# A nanobody against an IS110 family transposase: side chains at the interface

Target, the IS110 family transposase from a Saprospiraceae bacterium (possibly one domain of it): MGAEQNLKEWKPLGNFFYDLRILTRQHEVLQKNITSEKNRLHAAETAARQVKIELTQIKQLITFLKKQLAIIEVEIHKMIETNPTYKDKFARVCKLHGIATLSAATIIAETGGFELFENYKQVVSYAGYDVVENQSGKTSRQN

Starting nanobody, numbered sequentially along the chain: EVQLVESGGGVVQPGGSLRLSCVASRIGYRLLYMAWYRQTPGNQRDWLATIVTKDVTAYADSVKGRFTVSRDNAKNTVYLQMNSLRPEDTALYYCRDTQRFYWGQGTLVTVSS

Computed backbone of the complex, before any changes:
């Protein structure tokens, strides 16, 4: 039998989580588009014949999409850092679970808040991370 | 482990300018998604600016128009240019990798007449 049913005082998602979900979903769309265009570029570059204008347009589109992706990433970060209610919870989640802010934002936006992270074991089960055993790689190098 | 090292702080008169720098202690650690914060005694660290690319930045309203974050990828260095400084800008200034939870020691900026 579970905990007491205090959950009957459900609160709807606020504007913060609604907006965050829109931004993290936009981020996913842009990543998928970039991957698709990179695959098109590779196919065009390895084809028997290359047509310069096709290659040029694909490269320009990838550059544009990467800039849009960076803009969304900055907006997500600004949104988190300017929210006094949630910024410390985000920082704590990232530190305890060894994940980047964007990954935490995506999970939290799709699951409706921080409630799934209130229990260390719940977070591990939900996210598929074993935070206790996964601490061996706590420092990541970026290239 | 990576340590972030802030520098360029000092004492300046109101209306003056300073440029802060942020570097990593480890060769090969790329400063990619970086942010600047400041902290006064007894208060939380306040976010000031974030930079993702040379052209993609964001600022807190309190510093927009006065502070500019920038980067030099060849030197693997991130900067905070602070202009029109006010006494309320007196604080310990930190850089941070937004994808990790690492803080440096900070660099002190004092604005006083």
């Amino acid at each position: 039998m579970g905990a007491e049913q205090n959950l009957k005082e459900w609160k709807p998602l606020g504007n913060f989580f609604y907006d965050l979900r829109i931004l993290t979903r936009q981020h996913e769309v842009l990543q998928k588009n970039i991957t698709s265009e990179k695959n098109r570029l590779h196919a065009a570059e390895t084809a028997a014949r290359q047509v310069k204008i096709e290659l040029t347009q694909i490269k320009q589109l990838i550059t544009f999409l990467k800039k849009q992706l960076a803009i969304i990433e900055v907006e997500i970060h600004k949104m988190i850092e300017t929210n006094p209610t949630y910024k410390d919870k985000f920082a704590r989640v990232c530190k305890l679970h060894g994940i980047a802010t964007l990954s935490a934002a995506t999970i939290i936006a799709e699951t409706g808040g921080f409630e799934l992270f209130e229990n260390y074991k719940q977070v591990v089960s939900y996210a598929g991370y074993d935070v206790v055993e996964n601490q061996s790689g706590k420092t990541s190098r970026q290239n | 482990e990576v340590q972030l090292v802030e520098s360029g702080g000092g004492v300046v008169q109101p209306g003056g300018s300073l440029r802060l720098s942020c570097v990593a202690s480890r060769i090969g650690y790329r400063l990619l998604y970086m942010a600047w914060y400041r902290q006064t005694p007894g208060n939380q660290r306040d976010w000031l600016a974030t930079i993702v690319t040379k052209d993609v930045t964001a600022y807190a309203d309190s510093v927009k128009g006065r502070f500019t974050v920038s980067r030099d990828n060849a030197k693997n260095t991130v900067y905070l240019q602070m202009n029109s400084l006010r006494p309320e800008d007196t604080a310990l200034y930190y850089c941070r990798d937004t994808q990790r939870f690492y803080w440096g020691q900070g660099t002190l900026v004092t604005v006083s007449s």

Every structure, contact and binding outcome described here was computed; none was measured in a laboratory.

## CDR3 beside His77

The first variant carried a single mutation, p.Thr98Ile, in the third complementarity-determining loop (CDR3) of the binder. In the starting design, Thr98 lay against His77, a residue on a helix of the target. Threonine is a small side chain with one methyl group and one hydroxyl; isoleucine is larger and wholly hydrocarbon.

The p.Thr98Ile variant was predicted to bind the target better, probably. Ile98 still rested against His77, and the backbone of the same binder residue now formed a hydrogen bond to the target's Thr101. The likely reason is that the larger, greasier side chain covered His77 more fully. The new hydrogen bond belonged to the backbone, so it was not a direct product of isoleucine's chemistry. Ile98 was carried forward, and this variant became the incumbent.

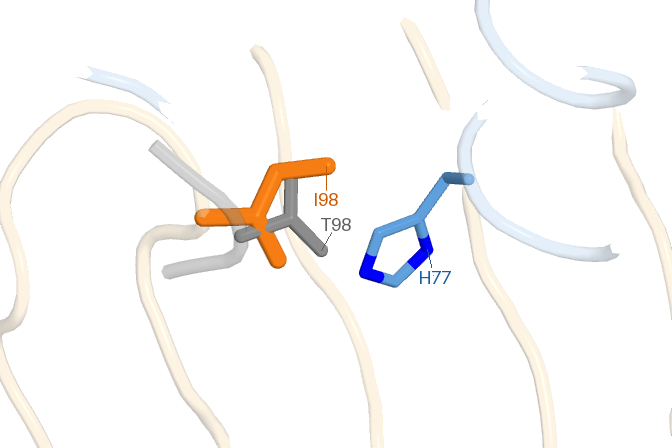
Close-up of p.Thr98Ile beside the target's His77, with the old side chain in gray, the new one in orange and the target residue in blue. Each close-up shows one of several predicted models, with close polar atoms joined by dashes; some don't hold up in repeat predictions, and the text doesn't count them.

## CDR2 along the lysine-bearing helix

The next variant added p.Ala58Thr in CDR2. In the incumbent, Ala58 touched two helical target residues, Val74 and Lys78, with nothing more than a methyl group. Threonine keeps a methyl and adds a hydroxyl, making it modestly larger and more polar.

Set against the incumbent, the p.Ala58Thr variant was predicted to be far superior in binding. Thr58 touched the same pair, Val74 and Lys78. Other contacts appeared at a distance: the binder's Tyr33 reached the target's Leu102, and the binder's Lys54 came to lie along Lys66 and Lys67. Threonine's extra size may have filled space that alanine left open, but the contacts at position 58 alone do not account for so large a gain. Thr58 joined Ile98 in the new incumbent.

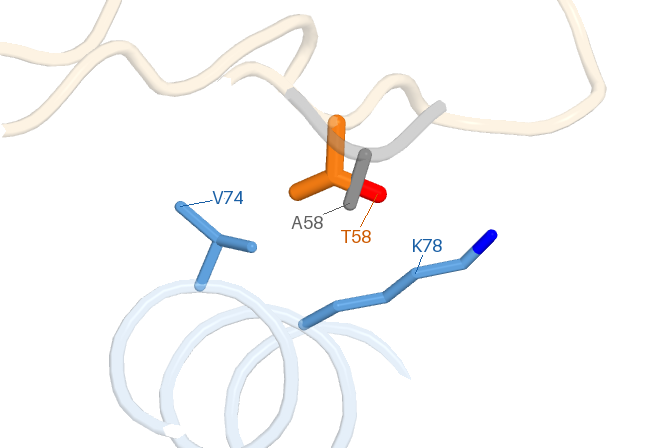
Close-up of p.Ala58Thr with the target residues Val74 and Lys78.

Three mutations then came together: p.Leu32Asp in CDR1, p.Lys54Leu in CDR2 and p.Tyr102Asp in CDR3. Leu32 and Tyr102 had no lasting contact with the target. Lys54 lay along Lys66 and Lys67, which placed three positively charged side chains close together.

As for this trio on the binder, the variant was predicted to bind the target more tightly. Leu54 kept the contacts with Lys66 and Lys67, while Asp32 and Asp102 still touched nothing steadily. A contact between the binder's Trp47 and the target's His77 was lost. Removing like charges at position 54 is a plausible source of the gain, as is the added negative charge near a lysine-rich surface, but the mutations were not separated here and none can be credited alone. Asp32, Leu54 and Asp102 were all carried forward with Ile98 and Thr58.

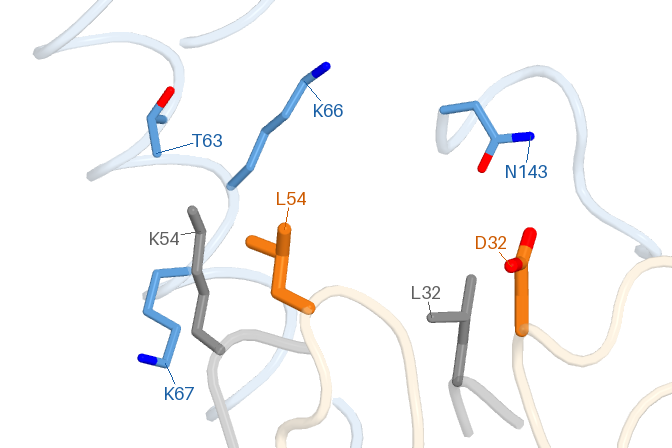
Close-up of p.Lys54Leu and p.Leu32Asp with the target residues Thr63, Lys66, Lys67 and Asn143.

## CDR1 beside Glu73

Attention passed to CDR1 with p.Tyr33Leu. In the incumbent, Tyr33 formed a hydrogen bond to the target's Glu73, lay against that same residue, and also touched Leu102. Leucine is hydrophobic, but it has neither an aromatic ring nor a hydroxyl.

With p.Tyr33Leu, the binder was predicted to hold the target far less firmly. Leu33 made only glancing contact with Glu73 and Arg141, and a salt bridge between the binder's Asp61 and the target's Lys78 disappeared as well. The likely reason is that leucine could not replace the hydrogen bond to the acidic Glu73. The incumbent kept Tyr33.

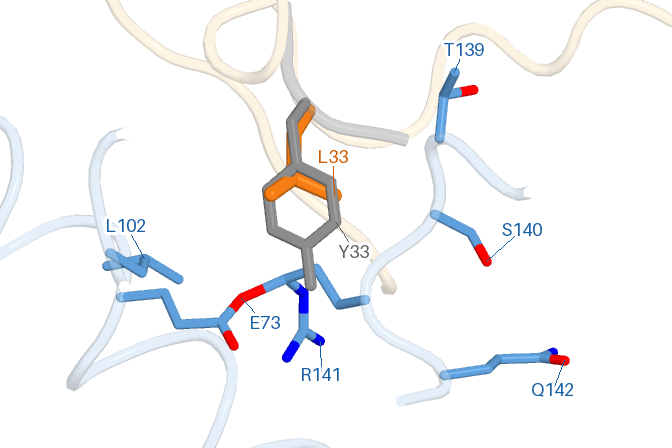
Close-up of p.Tyr33Leu with the target residues Glu73, Leu102, Thr139, Ser140, Arg141 and Gln142.

The following variant combined p.Tyr33Leu with p.Val52Thr in CDR2 and p.Phe101Met in CDR3. Besides the Tyr33 contacts just described, the incumbent had Val52 against Ala70 and Val74, and Phe101 against Cys94, Lys95, Gly98 and Ile99.

Against the target, this triple variant was predicted to perform far worse than the incumbent. The model offered no reliable placement for the binder, so no new contacts can be described. Since p.Tyr33Leu alone had already been predicted to do great harm, it may explain much of this result; what Thr52 and Met101 contributed remains unknown. The incumbent stood.

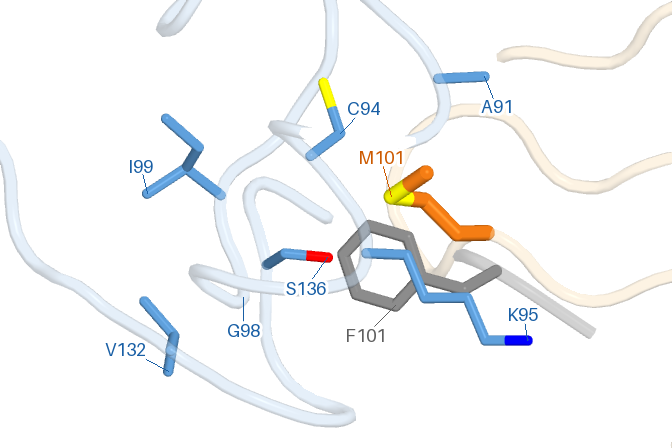
Close-up of p.Phe101Met, with the variant laid onto the earlier design's pose, and the target residues Ala91, Cys94, Lys95, Gly98, Ile99, Val132 and Ser136.

Another trio followed: p.Arg26Phe in CDR1, p.Val52Ile in CDR2 and p.Ile98Asn in CDR3. Arg26 had no steady contact. Val52 touched Ala70 and Val74, and Ile98 lay against His77 while its backbone bonded to Thr101.

The predicted affinity of this variant was flagged as down, and far down, relative to the incumbent. Again the modelled complex was too uncertain to read contacts from. One candidate cause is p.Ile98Asn, which put a polar amide where a hydrocarbon side chain had been, but the trio leaves the blame undivided. None of the three was kept.

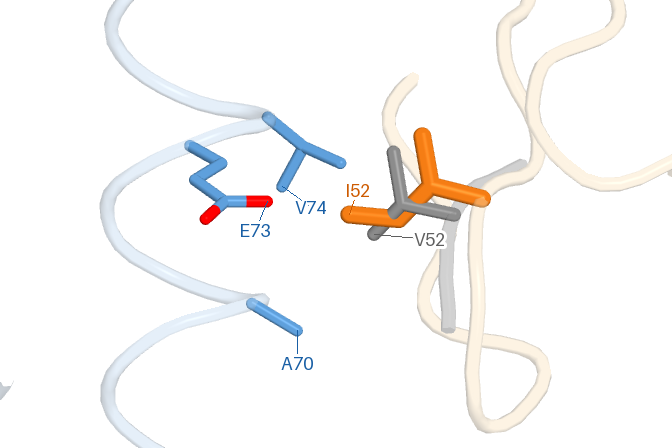
Close-up of p.Val52Ile with the target residues Ala70, Glu73 and Val74.

## CDR3 around Cys94 and Lys95

The variant p.Phe101Tyr made a small change in CDR3. Phe101 lay against Cys94 and Lys95 on a target helix and against Gly98 and Ile99 in the adjoining loop. Tyrosine retains the aromatic ring and adds a hydroxyl.

The p.Phe101Tyr variant was predicted to bind the target about as well as the incumbent, probably. Tyr101 kept Cys94 and Lys95 but lost Gly98 and Ile99. Meanwhile the binder's Arg96 gained a salt bridge with Glu81 and a hydrogen bond to Thr101. The shared aromatic ring probably preserved most of what mattered, with the losses and gains roughly offsetting each other. Phe101 stayed in the incumbent.

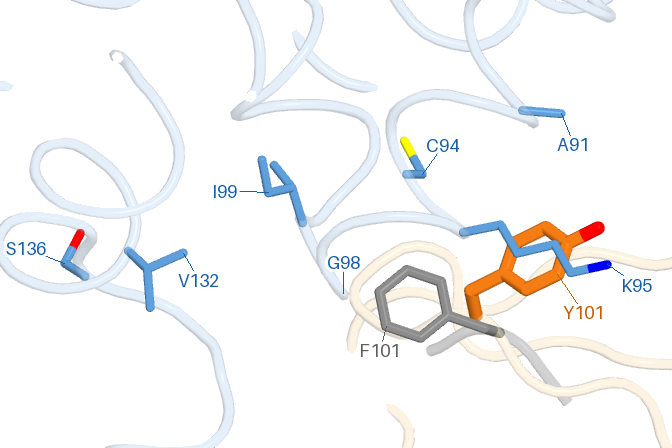
Close-up of p.Phe101Tyr with the target residues Ala91, Cys94, Lys95, Gly98, Ile99, Val132 and Ser136.

## CDR2 from His77 to Lys66

Three mutations were joined next: p.Arg30Leu in CDR1, with p.Thr50Lys and p.Thr58Asn in CDR2. Arg30 had no steady contact. Thr50 formed a hydrogen bond to His77 and lay against it, while Thr58 touched Val74 and Lys78.

Set against the incumbent, this variant was predicted to be far inferior in binding. No dependable pose emerged. Lys50 would have brought a long, positively charged side chain to a surface already rich in lysine, which may have been costly, though the grouped mutations prevent a firm assignment. The incumbent was unchanged.

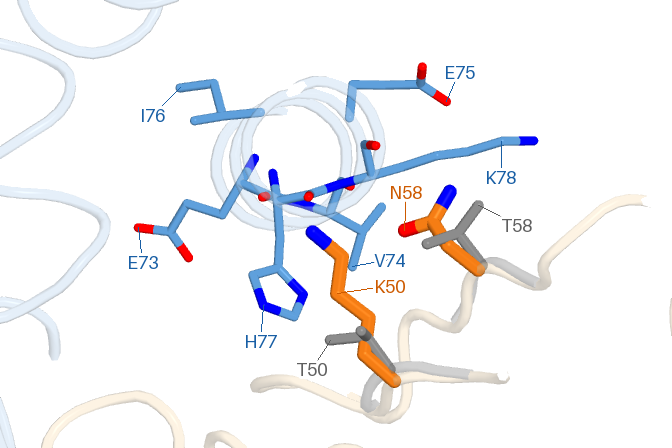
Close-up of p.Thr50Lys and p.Thr58Asn, with the variant laid onto the earlier design's pose, and the target residues Glu73, Val74, Glu75, Ile76, His77 and Lys78.

The variant p.Leu54Asp then tested position 54 by itself. Leu54 lay along Lys66 and Lys67. On charge alone, aspartate might look like a natural partner for two lysines; it is also smaller and far more polar than leucine.

As for p.Leu54Asp on this binder, it was predicted to bind the target far more loosely. The binder's placement could not be modelled with confidence, so the cause cannot be read from contacts. A reasonable inference is that leucine's hydrophobic contact with the hydrocarbon parts of the lysines was worth more than an opposite charge. Leu54 was retained.

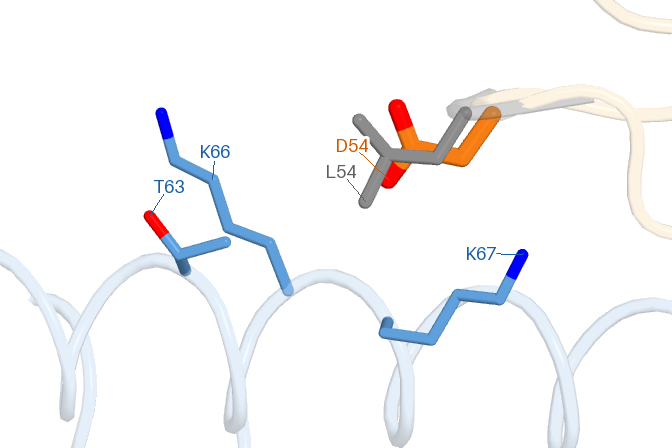
Close-up of p.Leu54Asp with the target residues Thr63, Lys66 and Lys67.

## CDR3 near Glu81

In CDR3, p.Arg96Lys exchanged one positively charged side chain for another. Arg96 had formed a salt bridge with the target's Glu81 in the starting design, but in the incumbent it only grazed that residue.

With p.Arg96Lys, the binder was predicted to hold the target about as firmly as before. Lys96 had no steady contact, and two neighboring interactions went missing: the backbone hydrogen bond from Ile98 to Thr101 and the contact between Phe101 and Lys95. Positive charge was conserved and Arg96 had been contributing little, which may be why the swap made so little difference. Arg96 remained.

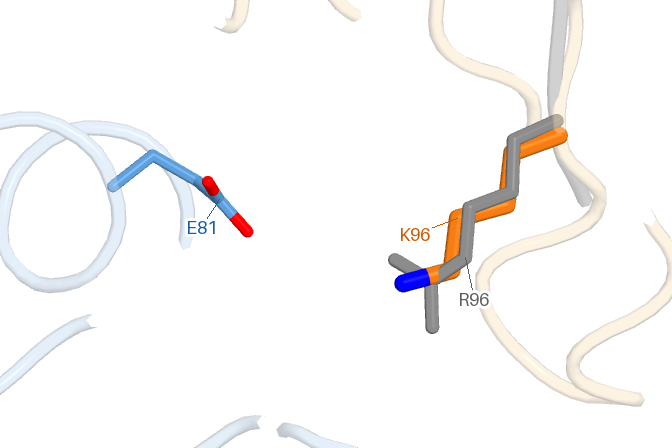
Close-up of p.Arg96Lys with the target residue Glu81.

## The outer part of CDR1

The variant p.Tyr29Ile replaced an aromatic side chain in CDR1 with a smaller aliphatic one. Tyr29 had no steady contact with the target.

Against the target, the p.Tyr29Ile variant was predicted to perform on par with the incumbent. Ile29 made no steady contact either, so the change probably fell outside the working interface. Tyr29 was kept.

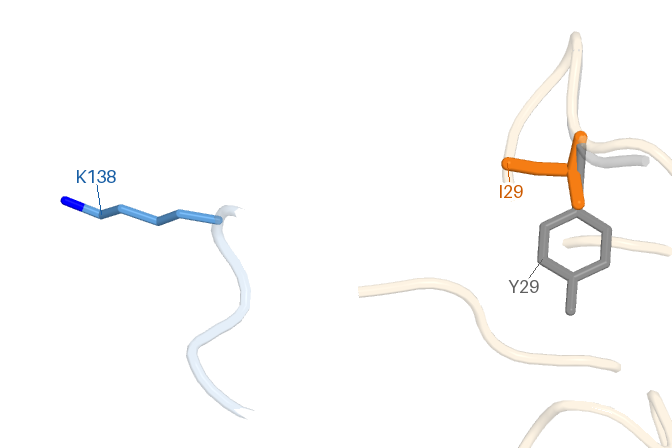
Close-up of p.Tyr29Ile with the target residue Lys138.

Next came p.Arg26Glu, a reversal of charge at another CDR1 position that lacked steady target contacts.

The predicted affinity was flagged as flat, about the same as the incumbent's. Glu26 was equally free of steady contacts, which suggests that charge here was too remote to matter much. Arg26 was kept.

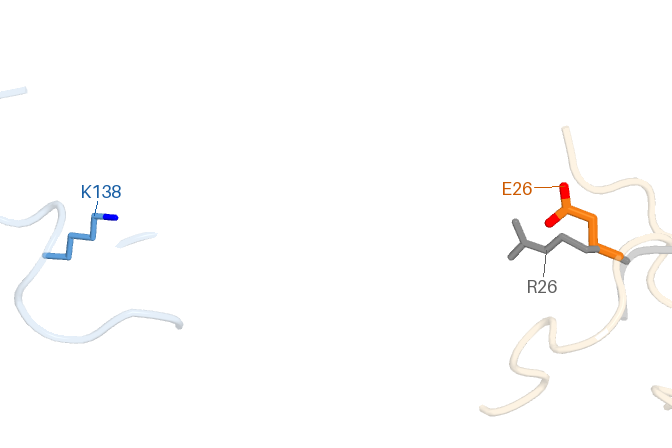
Close-up of p.Arg26Glu with the target residue Lys138.

The variant p.Arg30Leu, seen earlier only in company, was then taken alone. Arg30 had no steady contact; the mutation removed its charge.

The p.Arg30Leu variant was predicted to bind the target about equally, probably. Leu30 touched nothing steadily, though Tyr33 lost its contact with Leu102. The side chain at position 30 probably mattered little, and Leu30 by itself is an unlikely culprit for the earlier triple variant's predicted failure. Arg30 was kept.

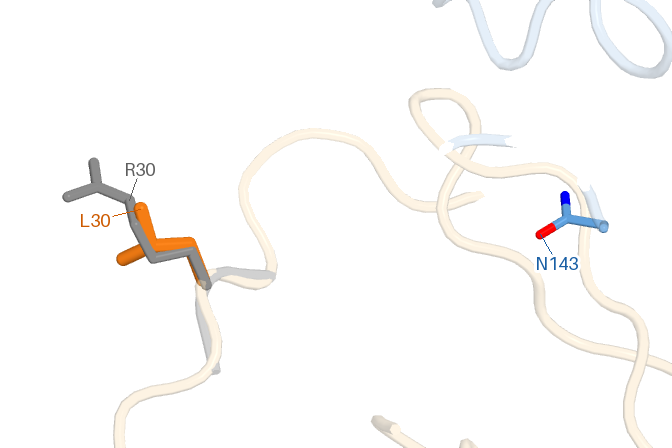
Close-up of p.Arg30Leu with the target residue Asn143.

## CDR2 and its neighbors

Three CDR2 mutations were combined: p.Thr50Ile, p.Val52Lys and p.Leu54Asn. Thr50 bonded to and lay against His77, Val52 touched Ala70 and Val74, and Leu54 lay along Lys66 and Lys67.

Set against the incumbent, this variant was predicted to be far inferior in binding. It yielded no trustworthy pose. The trio removed a hydroxyl, placed a charge beside hydrophobic residues and exchanged leucine for a polar amide; any of these could have hurt, and their shares cannot be separated. All three original residues stayed.

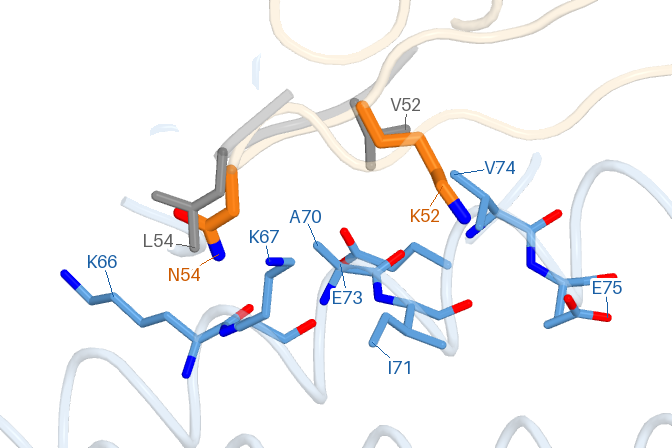
Close-up of p.Val52Lys and p.Leu54Asn, with the variant laid onto the earlier design's pose, and the target residues Lys66, Lys67, Ala70, Ile71, Glu73, Val74 and Glu75.

Finally, p.Tyr29Phe, p.Leu54Phe and p.Arg100Phe were introduced together, in CDR1, CDR2 and CDR3. Only Leu54 had steady contacts, with Lys66 and Lys67.

As for this trio on the binder, it was predicted to bind the target far more loosely. The pose was again unreliable. Phenylalanine is hydrophobic like leucine but bulkier, so a poor fit at position 54 is possible; the contacts do not settle the matter. The incumbent was retained.

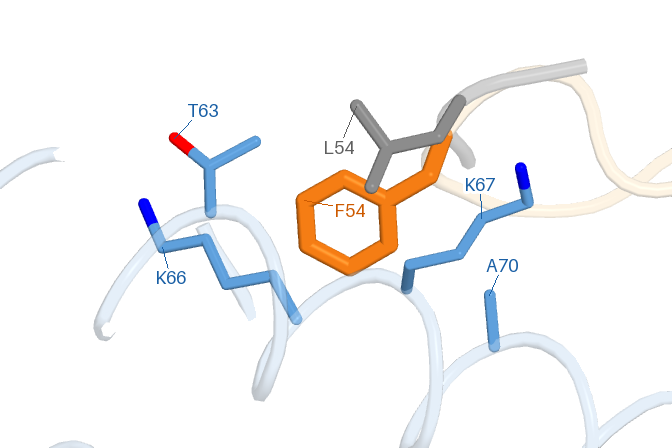
Close-up of p.Leu54Phe, with the variant laid onto the earlier design's pose, and the target residues Thr63, Lys66, Lys67 and Ala70.

## The final design

The best design overall was therefore the one carrying Asp32, Leu54, Thr58, Ile98 and Asp102, predicted to bind far better than the starting nanobody: EVQLVESGGGVVQPGGSLRLSCVASRIGYRLDYMAWYRQTPGNQRDWLATIVTLDVTTYADSVKGRFTVSRDNAKNTVYLQMNSLRPEDTALYYCRDIQRFDWGQGTLVTVSS

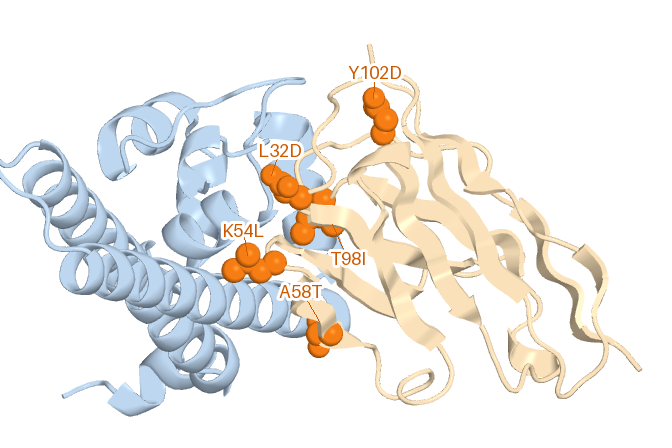
The whole final complex, with the target in pale blue, the binder in pale orange and the side chains that differ from the start shown as orange spheres.

## What this target wants from a binder

The predictions favored a tyrosine at position 33, able to hydrogen-bond to Glu73; leucine alone there was costly. At position 54 they favored leucine along Lys66 and Lys67. Aspartate alone failed there despite its opposite charge, while lysine, asparagine and phenylalanine were judged only in combinations.

Position 58 favored threonine over alanine beside Val74 and Lys78, and position 98 favored isoleucine over threonine beside His77. Position 101 favored an aromatic ring near Cys94 and Lys95, with phenylalanine and tyrosine about equal. Position 96 accepted either arginine or lysine.

Thr50 and Val52 made contacts worth preserving, although their replacements were tried only in groups. Asp32 and Asp102 arrived alongside Leu54, so their own value is unresolved. Positions 26, 29 and 30 tolerated the single changes tried, which makes them less promising places to seek large gains.

The predictions thus advise against trading hydrophobic contact for charge at position 54, even beside lysines, and against giving up Tyr33's hydrogen bond. They also advise caution in altering several contacting residues at once, since a failure then teaches little about its cause.